# Mutating an antibody Fv against an archaeal ParE toxin

The target is the ParE toxin of an archaeal type II toxin-antitoxin system, parDE: MSYALIFDQKALKFLESLPKELRERILEKAAAAKHNPIHFFERLEKRSDYKLRVGDYRVIADINHALKRIEVTLIDHRKKVYKKLPKEK

The starting Fv, numbered sequentially along each chain: VH: EVQLVESGGGLVKPGGSLRLSCAASGFSFNVFAMHWVRQAPGKGLEWVSSINDEGDSTYYADSVKGRFTISRDNSGNSLFLQMNSLRVEDTAVYYCAREYLIYYTGGSYYFLDNWGQGTLVTVSS VL: QSVLTQTPSASGTPGQRVTISCSGSRSNIGSQPAYWFQQFPGAAPQLLIYRNNKRNSGVPARFSGSKSDTSASLAISGLRSEDEAHYYCAAYDDSLNGGVFGGGTKVTVL

In silico complex, binder last:
């Protein structure tokens, strides 16, 4: 059974700023990763949230394995995304 | 290029059966929910059935429950609709369409963003 | 027996603005995004507007969507003869666990 994939408003707004082809690549990769999130998402160093790599972009998510939910909290270019992470996680 | 091609429509008598197929190509079929939507001649669109990406959750309109069965073969990139106990009112063009299973607090992101060309089912004596 | 209630027809002359309404409930448009589909005779429906007000790729800017409470609206500004088609609103319905459609609006260009 695959996980529920939910985007918060910040991540969604970033996706809508991208060209359609790139947006759909990110969405399709994220959808594929929810079938096996353990293999696709990597835990961030010294944090409890996770990242998914999609080309030059990173998808940051909270994953609740008990509820089978992936909540995408941030999407950005790999050179920018880590500076935007909340201090506490 | 995303393509969805329905087949299996035809003429059948009331009480008969048909099995519709939808061949998918140009995208990762196994990560999308799939839908059947029908349109009776000269009428509007009617949602019929859906199946999630893994095939373990299925939903049906009340008008077809117990008579129609949706299924998928992800290794063969195919969607199916088994239609039993057909009635004259099931006469319609049947479309398959895809849905991203991606949500936000206000609902799903894309819904039925690509459709097939449809296959005609005629139920007549 | 559409779950969503649409204006059955609308018409205008070239250059006019045409608005199509779609009325739903809390279980569909009130809690879910609205979508709009365009259908030309003999063809499959095509996604026109997604997530209330976003135009699909290739959709001209004269098409706009909006949502307020449990209702959605599609507007066509600067109406052209090629806009003559049927238009359907749609949404997920939480109580039915499935998609719901409006009955369709035939837009006629006079």
């Amino acid at each position: 059974m695959s996980y529920a994939l939910i985007f918060d408003q910040k991540a969604l707004k970033f996706l809508e700023s991208l060209p359609k082809e790139l947006r759909e690549r990110i969405l399709e990769k994220a959808a594929a990763a929810k079938h096996n999130p353990i293999h696709f998402f990597e835990r961030l160093e010294k944090r409890s949230d996770y990242k998914l790599r999609v080309g030059d972009y990173r998808v940051i998510a909270d994953i609740n394995h008990a509820l089978k939910r992936i909540e995408v909290t941030l999407i950005d270019h790999r050179k920018k995304v880590y500076k935007k992470l909340p201090k506490e996680k | 290029e995303v393509q969805l091609v329905e087949s299996g429509g035809g003429l059948v008598k009331p009480g008969g059966s048909l099995r519709l197929s939808c061949a998918a190509s140009g995208f990762s079929f196994n990560v999308f929910a799939m839908h059947w939507v029908r349109q009776a001649p000269g009428k509007g669109l009617e949602w019929v059935s859906s199946i999630n990406d893994e095939g373990d959750s299925t939903y049906y309109a009340d008008s077809v429950k117990g008579r129609f069965t949706i299924s998928r073969d992800n290794s063969g990139n195919s969607l199916f609709l088994q239609m039993n106990s057909l009635r004259v009112e099931d006469t319609a063009v049947y479309y398959c369409a895809r849905e991203y299973l991606i949500y936000y607090t206000g609902g799903s992101y894309y819904f039925l963003d690509n459709w097939g060309q449809g296959t005609l089912v005629t139920v007549s004596s | 027996q559409s779950v969503l209630t649409q204006t059955p027809s609308a018409s205008g002359t070239p250059g006019q603005r045409v608005t199509i309404s779609c009325s739903g409930s809390r279980s569909n448009i009130g809690s879910q995004p609205a979508y709009w589909f365009q259908q030309f005779p003999g063809a499959a429906p095509q996604l026109l507007i997604y997530r209330n007000n976003k135009r699909n790729s290739g959709v001209p800017a004269r098409f706009s969507g909006s949502k307020s409470d449990t209702s959605a609206s599609l507007a066509i500004s600067g109406l052209r003869s090629e806009d003559e088609a049927h238009y359907y609103c749609a949404a997920y319905d939480d109580s039915l666990n499935g998609g719901v459609f409006g009955g369709g609006t035939k837009v006629t260009v006079l």

Every structure here is predicted, and every effect comes from comparing computed interfaces rather than from measurement.

## Step 1: heavy Tyr103 to Gln, light Pro33 to Ala

Together, these mutations have a positive predicted effect, and both are kept. The starting Fv has no reliable placement on the target. Now heavy Gln103, in CDR-H3, rests against target Ile6 and forms a main-chain hydrogen bond with the backbone of target Phe7, both on a strand. Light Ala33, in CDR-L1, makes no lasting contact but could act indirectly, so neither mutation can take the credit alone.

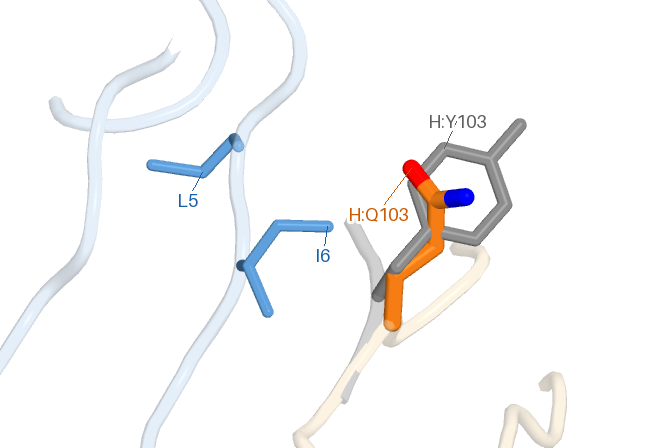
Heavy Tyr103 to Gln, with the old side chain in gray, the new one in orange, and target Leu5 and Ile6 in blue. In every panel, a dashed line is a polar contact in that particular model; the text follows the consensus of the predictions, so the two can differ.

## Step 2: heavy Thr105 to Met

The predicted effect is negative, so threonine stays in this CDR-H3 position. Methionine keeps the backbone hydrogen bond to target Phe7 and adds packing against target Ile6, but heavy Tyr104 loses its contact with Phe7. The longer side chain may gain its contact at the expense of a more useful aromatic one.

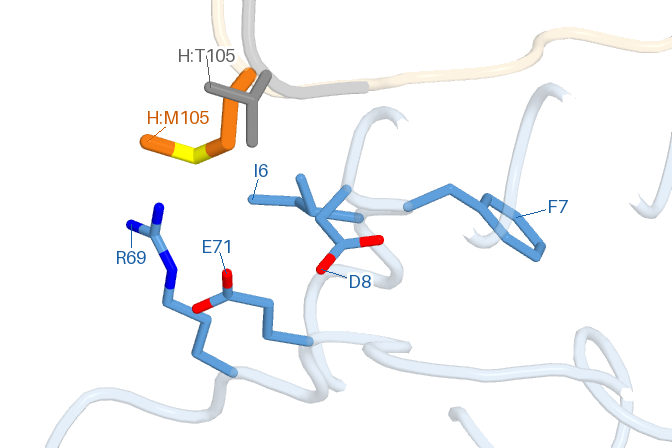
Heavy Thr105 to Met, with target Ile6, Phe7, Asp8, Arg69 and Glu71.

## Step 3: heavy Tyr109 to Gln

This mutation has a strongly negative predicted effect and is dropped. In the best design so far, this CDR-H3 tyrosine lies against Leu12 and hydrogen-bonds to Glu16 on a target helix. With glutamine, the Fv can no longer be placed with confidence. Glutamine can form hydrogen bonds too, but probably cannot replace the ring's reach and packing surface.

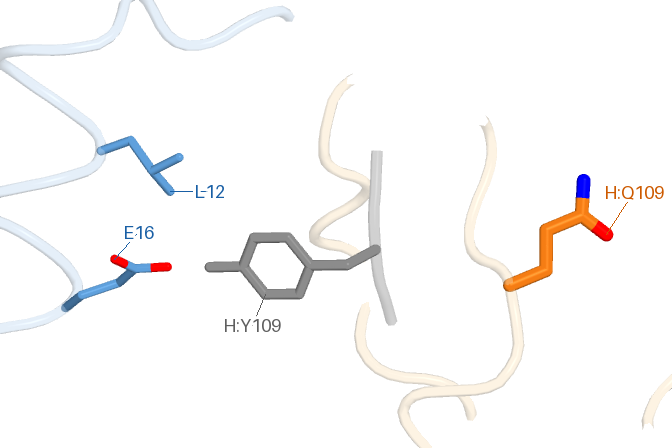
Heavy Tyr109 to Gln, laid onto the earlier design's pose beside target Leu12 and Glu16.

## Step 4: light Asn56 to Asp

Here the predicted effect is strongly positive, and the mutation is carried forward. The CDR-L2 asparagine has no steady partner, whereas aspartate forms a salt bridge with target Lys20. The two side chains are nearly the same shape, which points to charge as the cause. Elsewhere, heavy Asp53 gains a hydrogen bond to target His35.

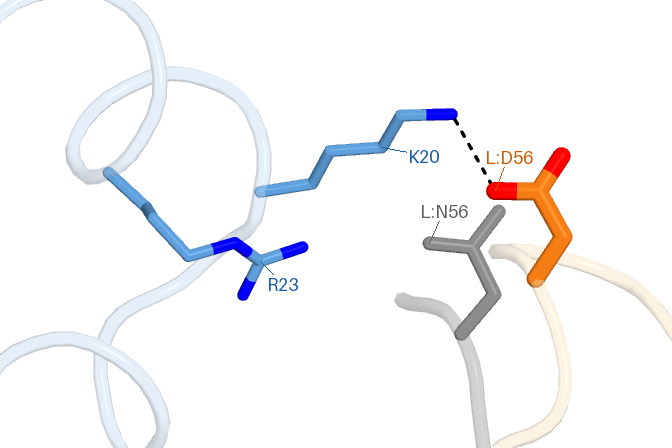
Light Asn56 to Asp, with target Lys20 and Arg23.

## Step 5: light Asp56 to Arg

Reversing the charge has a strongly negative predicted effect, so aspartate remains. The salt bridge disappears, and arginine puts a positive charge close to target Lys20. With acidic, neutral and basic residues compared, charge complementarity looks like the best explanation for this position.

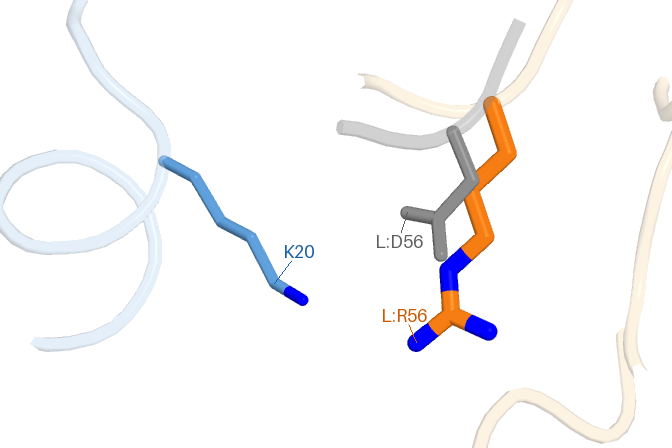
Light Asp56 to Arg, beside target Lys20.

## Step 6: heavy Ile102 to Trp

The predicted effect is strongly negative, and isoleucine is retained. This CDR-H3 residue sits against Leu27 on a target helix, while the tryptophan variant finds no dependable binding arrangement. Both side chains are hydrophobic, so the likely problem is that the indole is too large for the space.

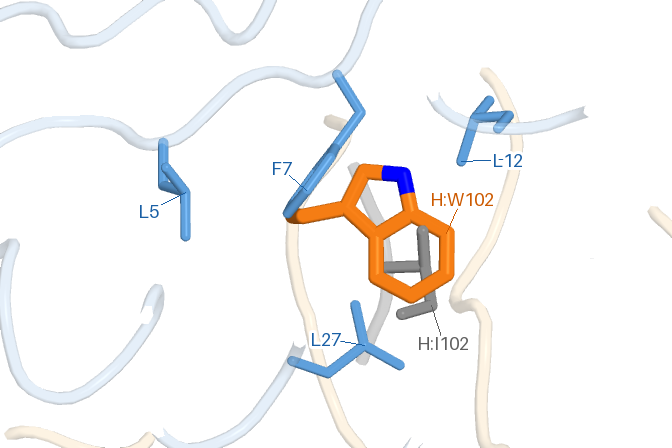
Heavy Ile102 to Trp, among target Leu5, Phe7, Leu12 and Leu27.

## Step 7: heavy Asp53 to Trp, heavy Thr105 to Arg

The pair has a strongly negative predicted effect, and neither is kept. In CDR-H2, heavy Trp53 trades the hydrogen bond with target His35 for packing against His35 and target Ser2. Heavy Arg105 preserves the backbone bond to target Phe7 but loses the one to target Gln9. It gains a salt bridge with target Glu71, though it also approaches the like charge of target Arg69. Either mutation could be responsible, and a new salt bridge evidently does not guarantee a gain.

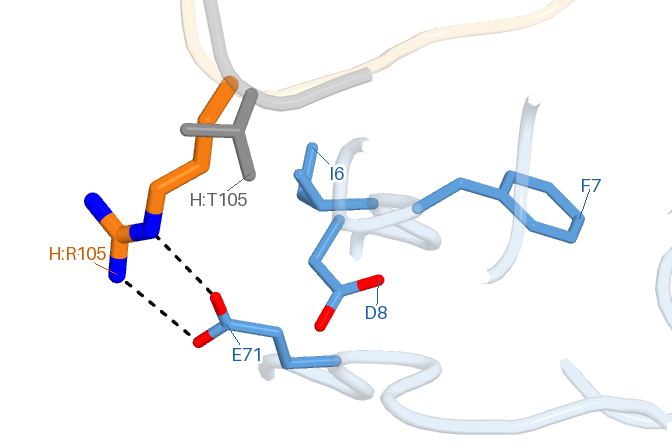
Heavy Thr105 to Arg, with target Ile6, Phe7, Asp8 and Glu71.

## Step 8: heavy Leu101 to Lys, light Tyr92 to Arg

With a positive predicted effect, both mutations join the best design so far. Neither the CDR-H3 position nor the CDR-L3 position touches the target consistently, before or after. The contacts do not explain the gain, and the two contributions cannot be separated.

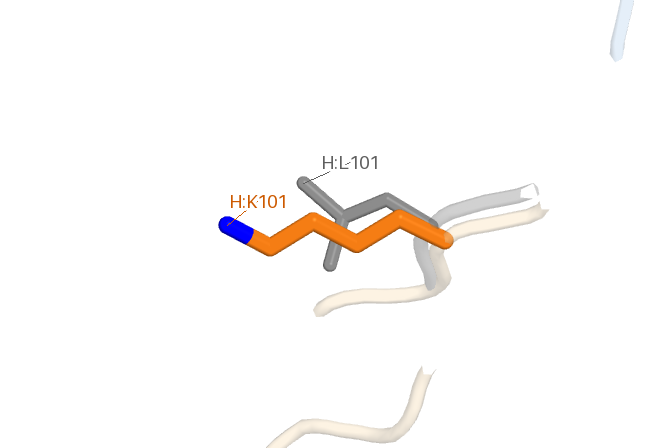
Heavy Leu101 to Lys, with no target residue near enough to draw.

## Step 9: heavy Asp53 to Glu

The predicted effect is about neutral, and aspartate stays. Glutamate gives up the hydrogen bond to target His35 and only grazes target Lys34. That suggests this particular hydrogen bond contributes little.

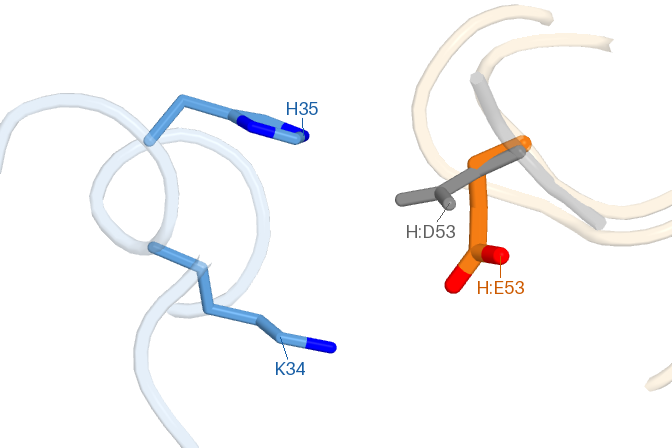
Heavy Asp53 to Glu, with target Lys34 and His35.

## Step 10: heavy Phe32 to Leu

Leucine brings a strongly negative predicted effect and is discarded. The CDR-H1 phenylalanine leans on Glu28 in a target helix, whereas leucine holds no steady contact. Glutamate has a short nonpolar stem, which a broad ring can probably cover better than a shorter, branched side chain.

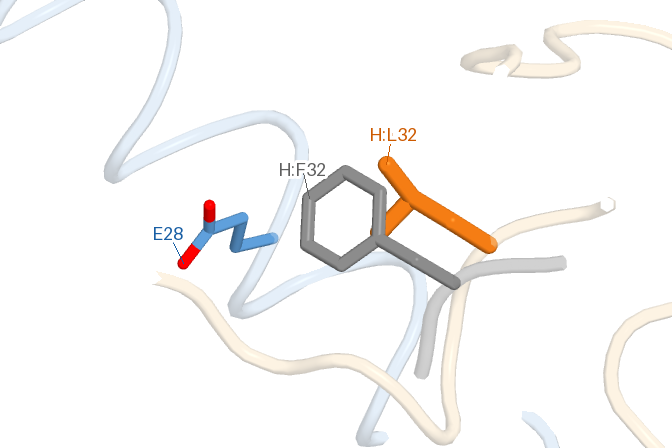
Heavy Phe32 to Leu, beside target Glu28.

## Step 11: heavy Ile102 to Thr

For threonine, the predicted effect is strongly negative, so isoleucine stays. The residue's contact shifts from target Leu27 to target Phe7. Heavy Gln103 and Thr105 lose their backbone bonds to Phe7, and heavy Tyr104 stops packing against it.

There are gains: heavy Tyr100 bonds to the backbone of target Leu27 and meets target Ala31, and heavy Tyr109 picks up packing on target Leu12. These apparently do not compensate. Taken with step 6, this suggests that a medium-sized hydrophobic side chain holds CDR-H3 in line with the target strand.

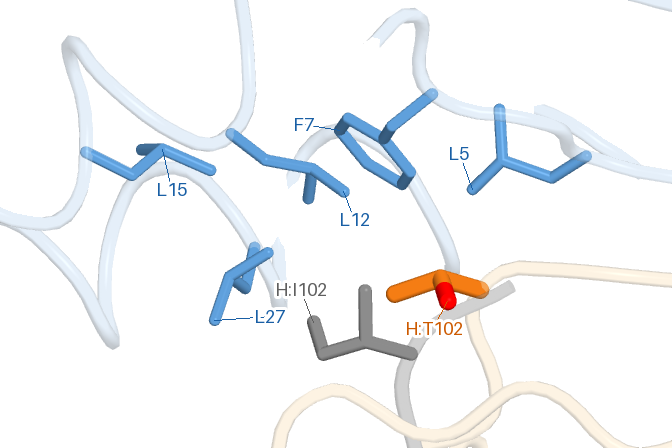
Heavy Ile102 to Thr, among target Leu5, Phe7, Leu12, Leu15 and Leu27.

## Step 12: heavy Phe32 to Tyr

Adding a hydroxyl has a positive predicted effect, and tyrosine is carried forward. The ring still lies against target Glu28 and now also hydrogen-bonds to it. Tyrosine seems to suit glutamate's mixed character, adding a polar interaction while preserving the packing that leucine loses.

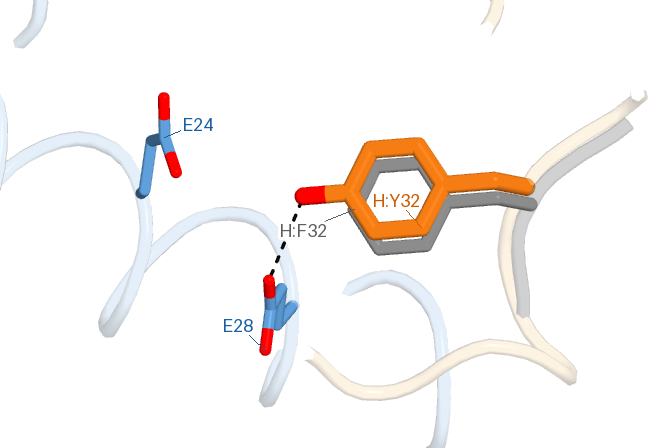
Heavy Phe32 to Tyr, with target Glu24 and Glu28.

## Step 13: heavy Tyr32 to Phe, heavy Gln103 to Tyr

Restoring these starting residues has a negative predicted effect, so neither reversion is kept. Heavy Phe32 still contacts target Glu28 but lacks the hydrogen bond, and heavy Ser28 and Val31 lose their packing on that glutamate. Heavy Tyr103 retains the backbone bond to target Phe7 and adds contact with target Ile6. Given step 12, the missing hydroxyl at heavy position 32 could explain the decline, leaving the role of heavy Gln103 unresolved.

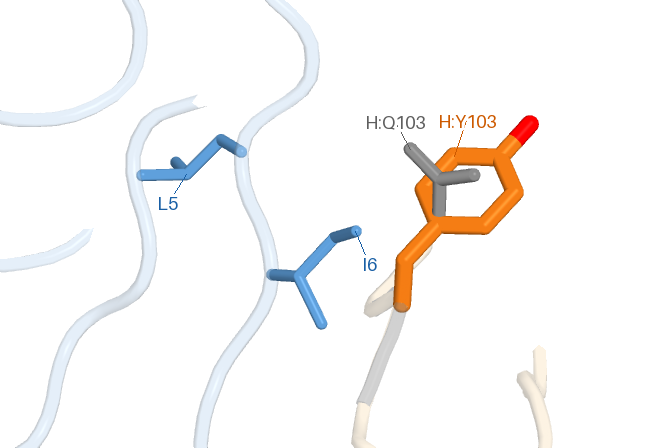
Heavy Gln103 to Tyr, with target Leu5 and Ile6.

## Step 14: light Gly99 to Thr

This mutation is essentially neutral in its predicted effect, and glycine remains. Neither residue makes a persistent target contact from this CDR-L3 position, so the added side chain presumably has nothing to engage.

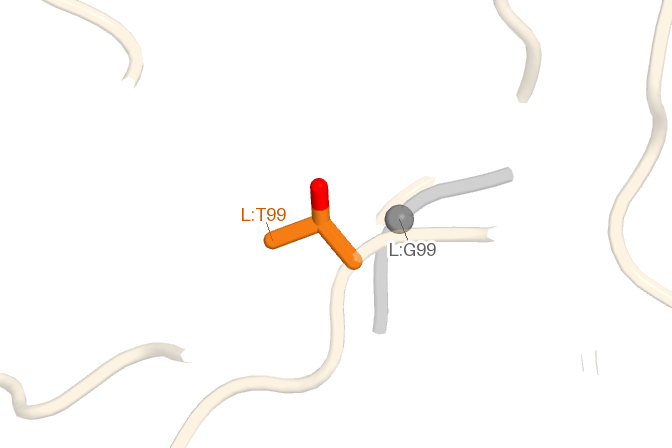
Light Gly99 to Thr, with no target residue close enough to show.

## Step 15: heavy Asp53 to Met

The predicted effect is again close to neutral, leaving aspartate in place. In the best design so far, it only brushes target Lys34 and His35, and methionine makes similarly faint contact with target Ala31 and Lys34. Heavy Glu54 loses its hydrogen bond and packing with His35 at little apparent cost, which suggests that this part of the interface is forgiving.

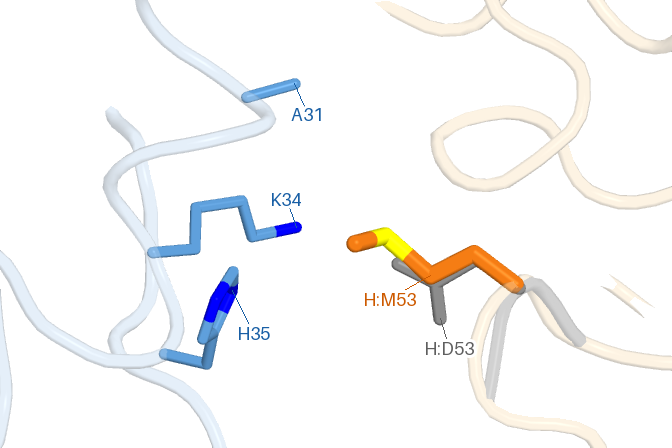
Heavy Asp53 to Met, with target Ala31, Lys34 and His35.

## Step 16: heavy Tyr109 to Ser

Serine has a negative predicted effect and is not kept. It loses tyrosine's contacts with target Leu12 and Glu16. Heavy Tyr110 takes over hydrogen bonding to Glu16, while heavy Tyr100 gains a bond to the backbone of target Leu27 and contact with target Ala31.

However, heavy Ile102 leaves Leu27, and target Phe7 loses both its backbone bond with heavy Gln103 and its packing with heavy Tyr104. As with glutamine in step 3, removing the ring appears to unsettle more than its own contacts.

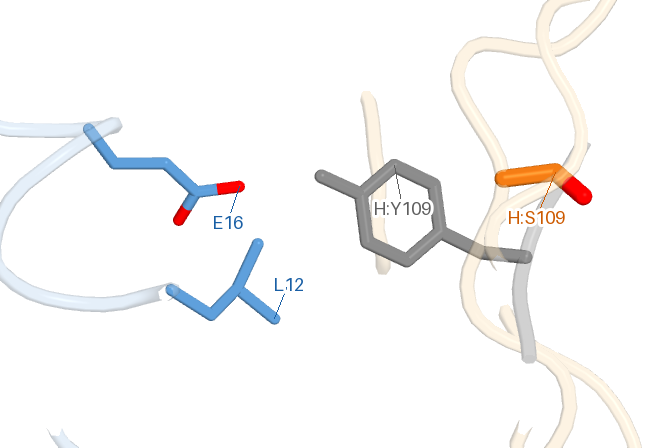
Heavy Tyr109 to Ser, with target Leu12 and Glu16.

## The resulting design and what the target wants

The overall best design comes from step 12, with a strongly positive predicted effect relative to the start. It carries heavy Tyr32, Lys101 and Gln103, plus light Ala33, Asp56 and Arg92.

Its sequence: VH: EVQLVESGGGLVKPGGSLRLSCAASGFSFNVYAMHWVRQAPGKGLEWVSSINDEGDSTYYADSVKGRFTISRDNSGNSLFLQMNSLRVEDTAVYYCAREYKIQYTGGSYYFLDNWGQGTLVTVSS VL: QSVLTQTPSASGTPGQRVTISCSGSRSNIGSQAAYWFQQFPGAAPQLLIYRNNKRDSGVPARFSGSKSDTSASLAISGLRSEDEAHYYCAARDDSLNGGVFGGGTKVTVL

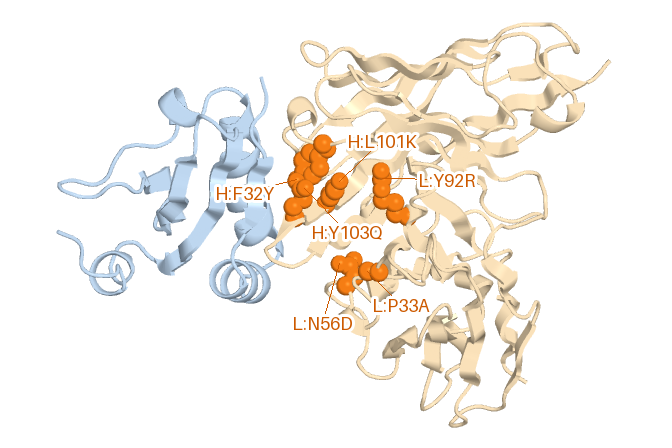
The final complex, with the target in pale blue, the binder in pale orange, and side chains that differ from the start as orange spheres.

The predictions favor a CDR-H3 that pairs with the backbone of target Phe7 through heavy positions 103 and 105. Around that pairing, they favor a medium-sized hydrophobe, heavy Ile102, against target Phe7 and Leu27, and the rings of heavy Tyr104 and Tyr109 against target Leu12. Heavy Tyr109 also hydrogen-bonds to target Glu16, and compact heavy Thr105 to target Asp8.

Beyond that loop, the clearest preferences are tyrosine at heavy position 32, facing target Glu28, and an acidic residue at light position 56, facing target Lys20. The modelled salt bridges from heavy Arg98 to target Glu24 and from light Arg51 to target Glu16 are untested by mutation. Heavy position 53 tolerates glutamate or methionine, and light position 99 tolerates threonine.

The predictions argue against a positive charge at light position 56, a much bulkier or more polar residue at heavy 102, a long side chain at heavy 105, and loss of the ring at heavy 32 or 109. They also disfavor gaining new contacts at the cost of those around target Phe7.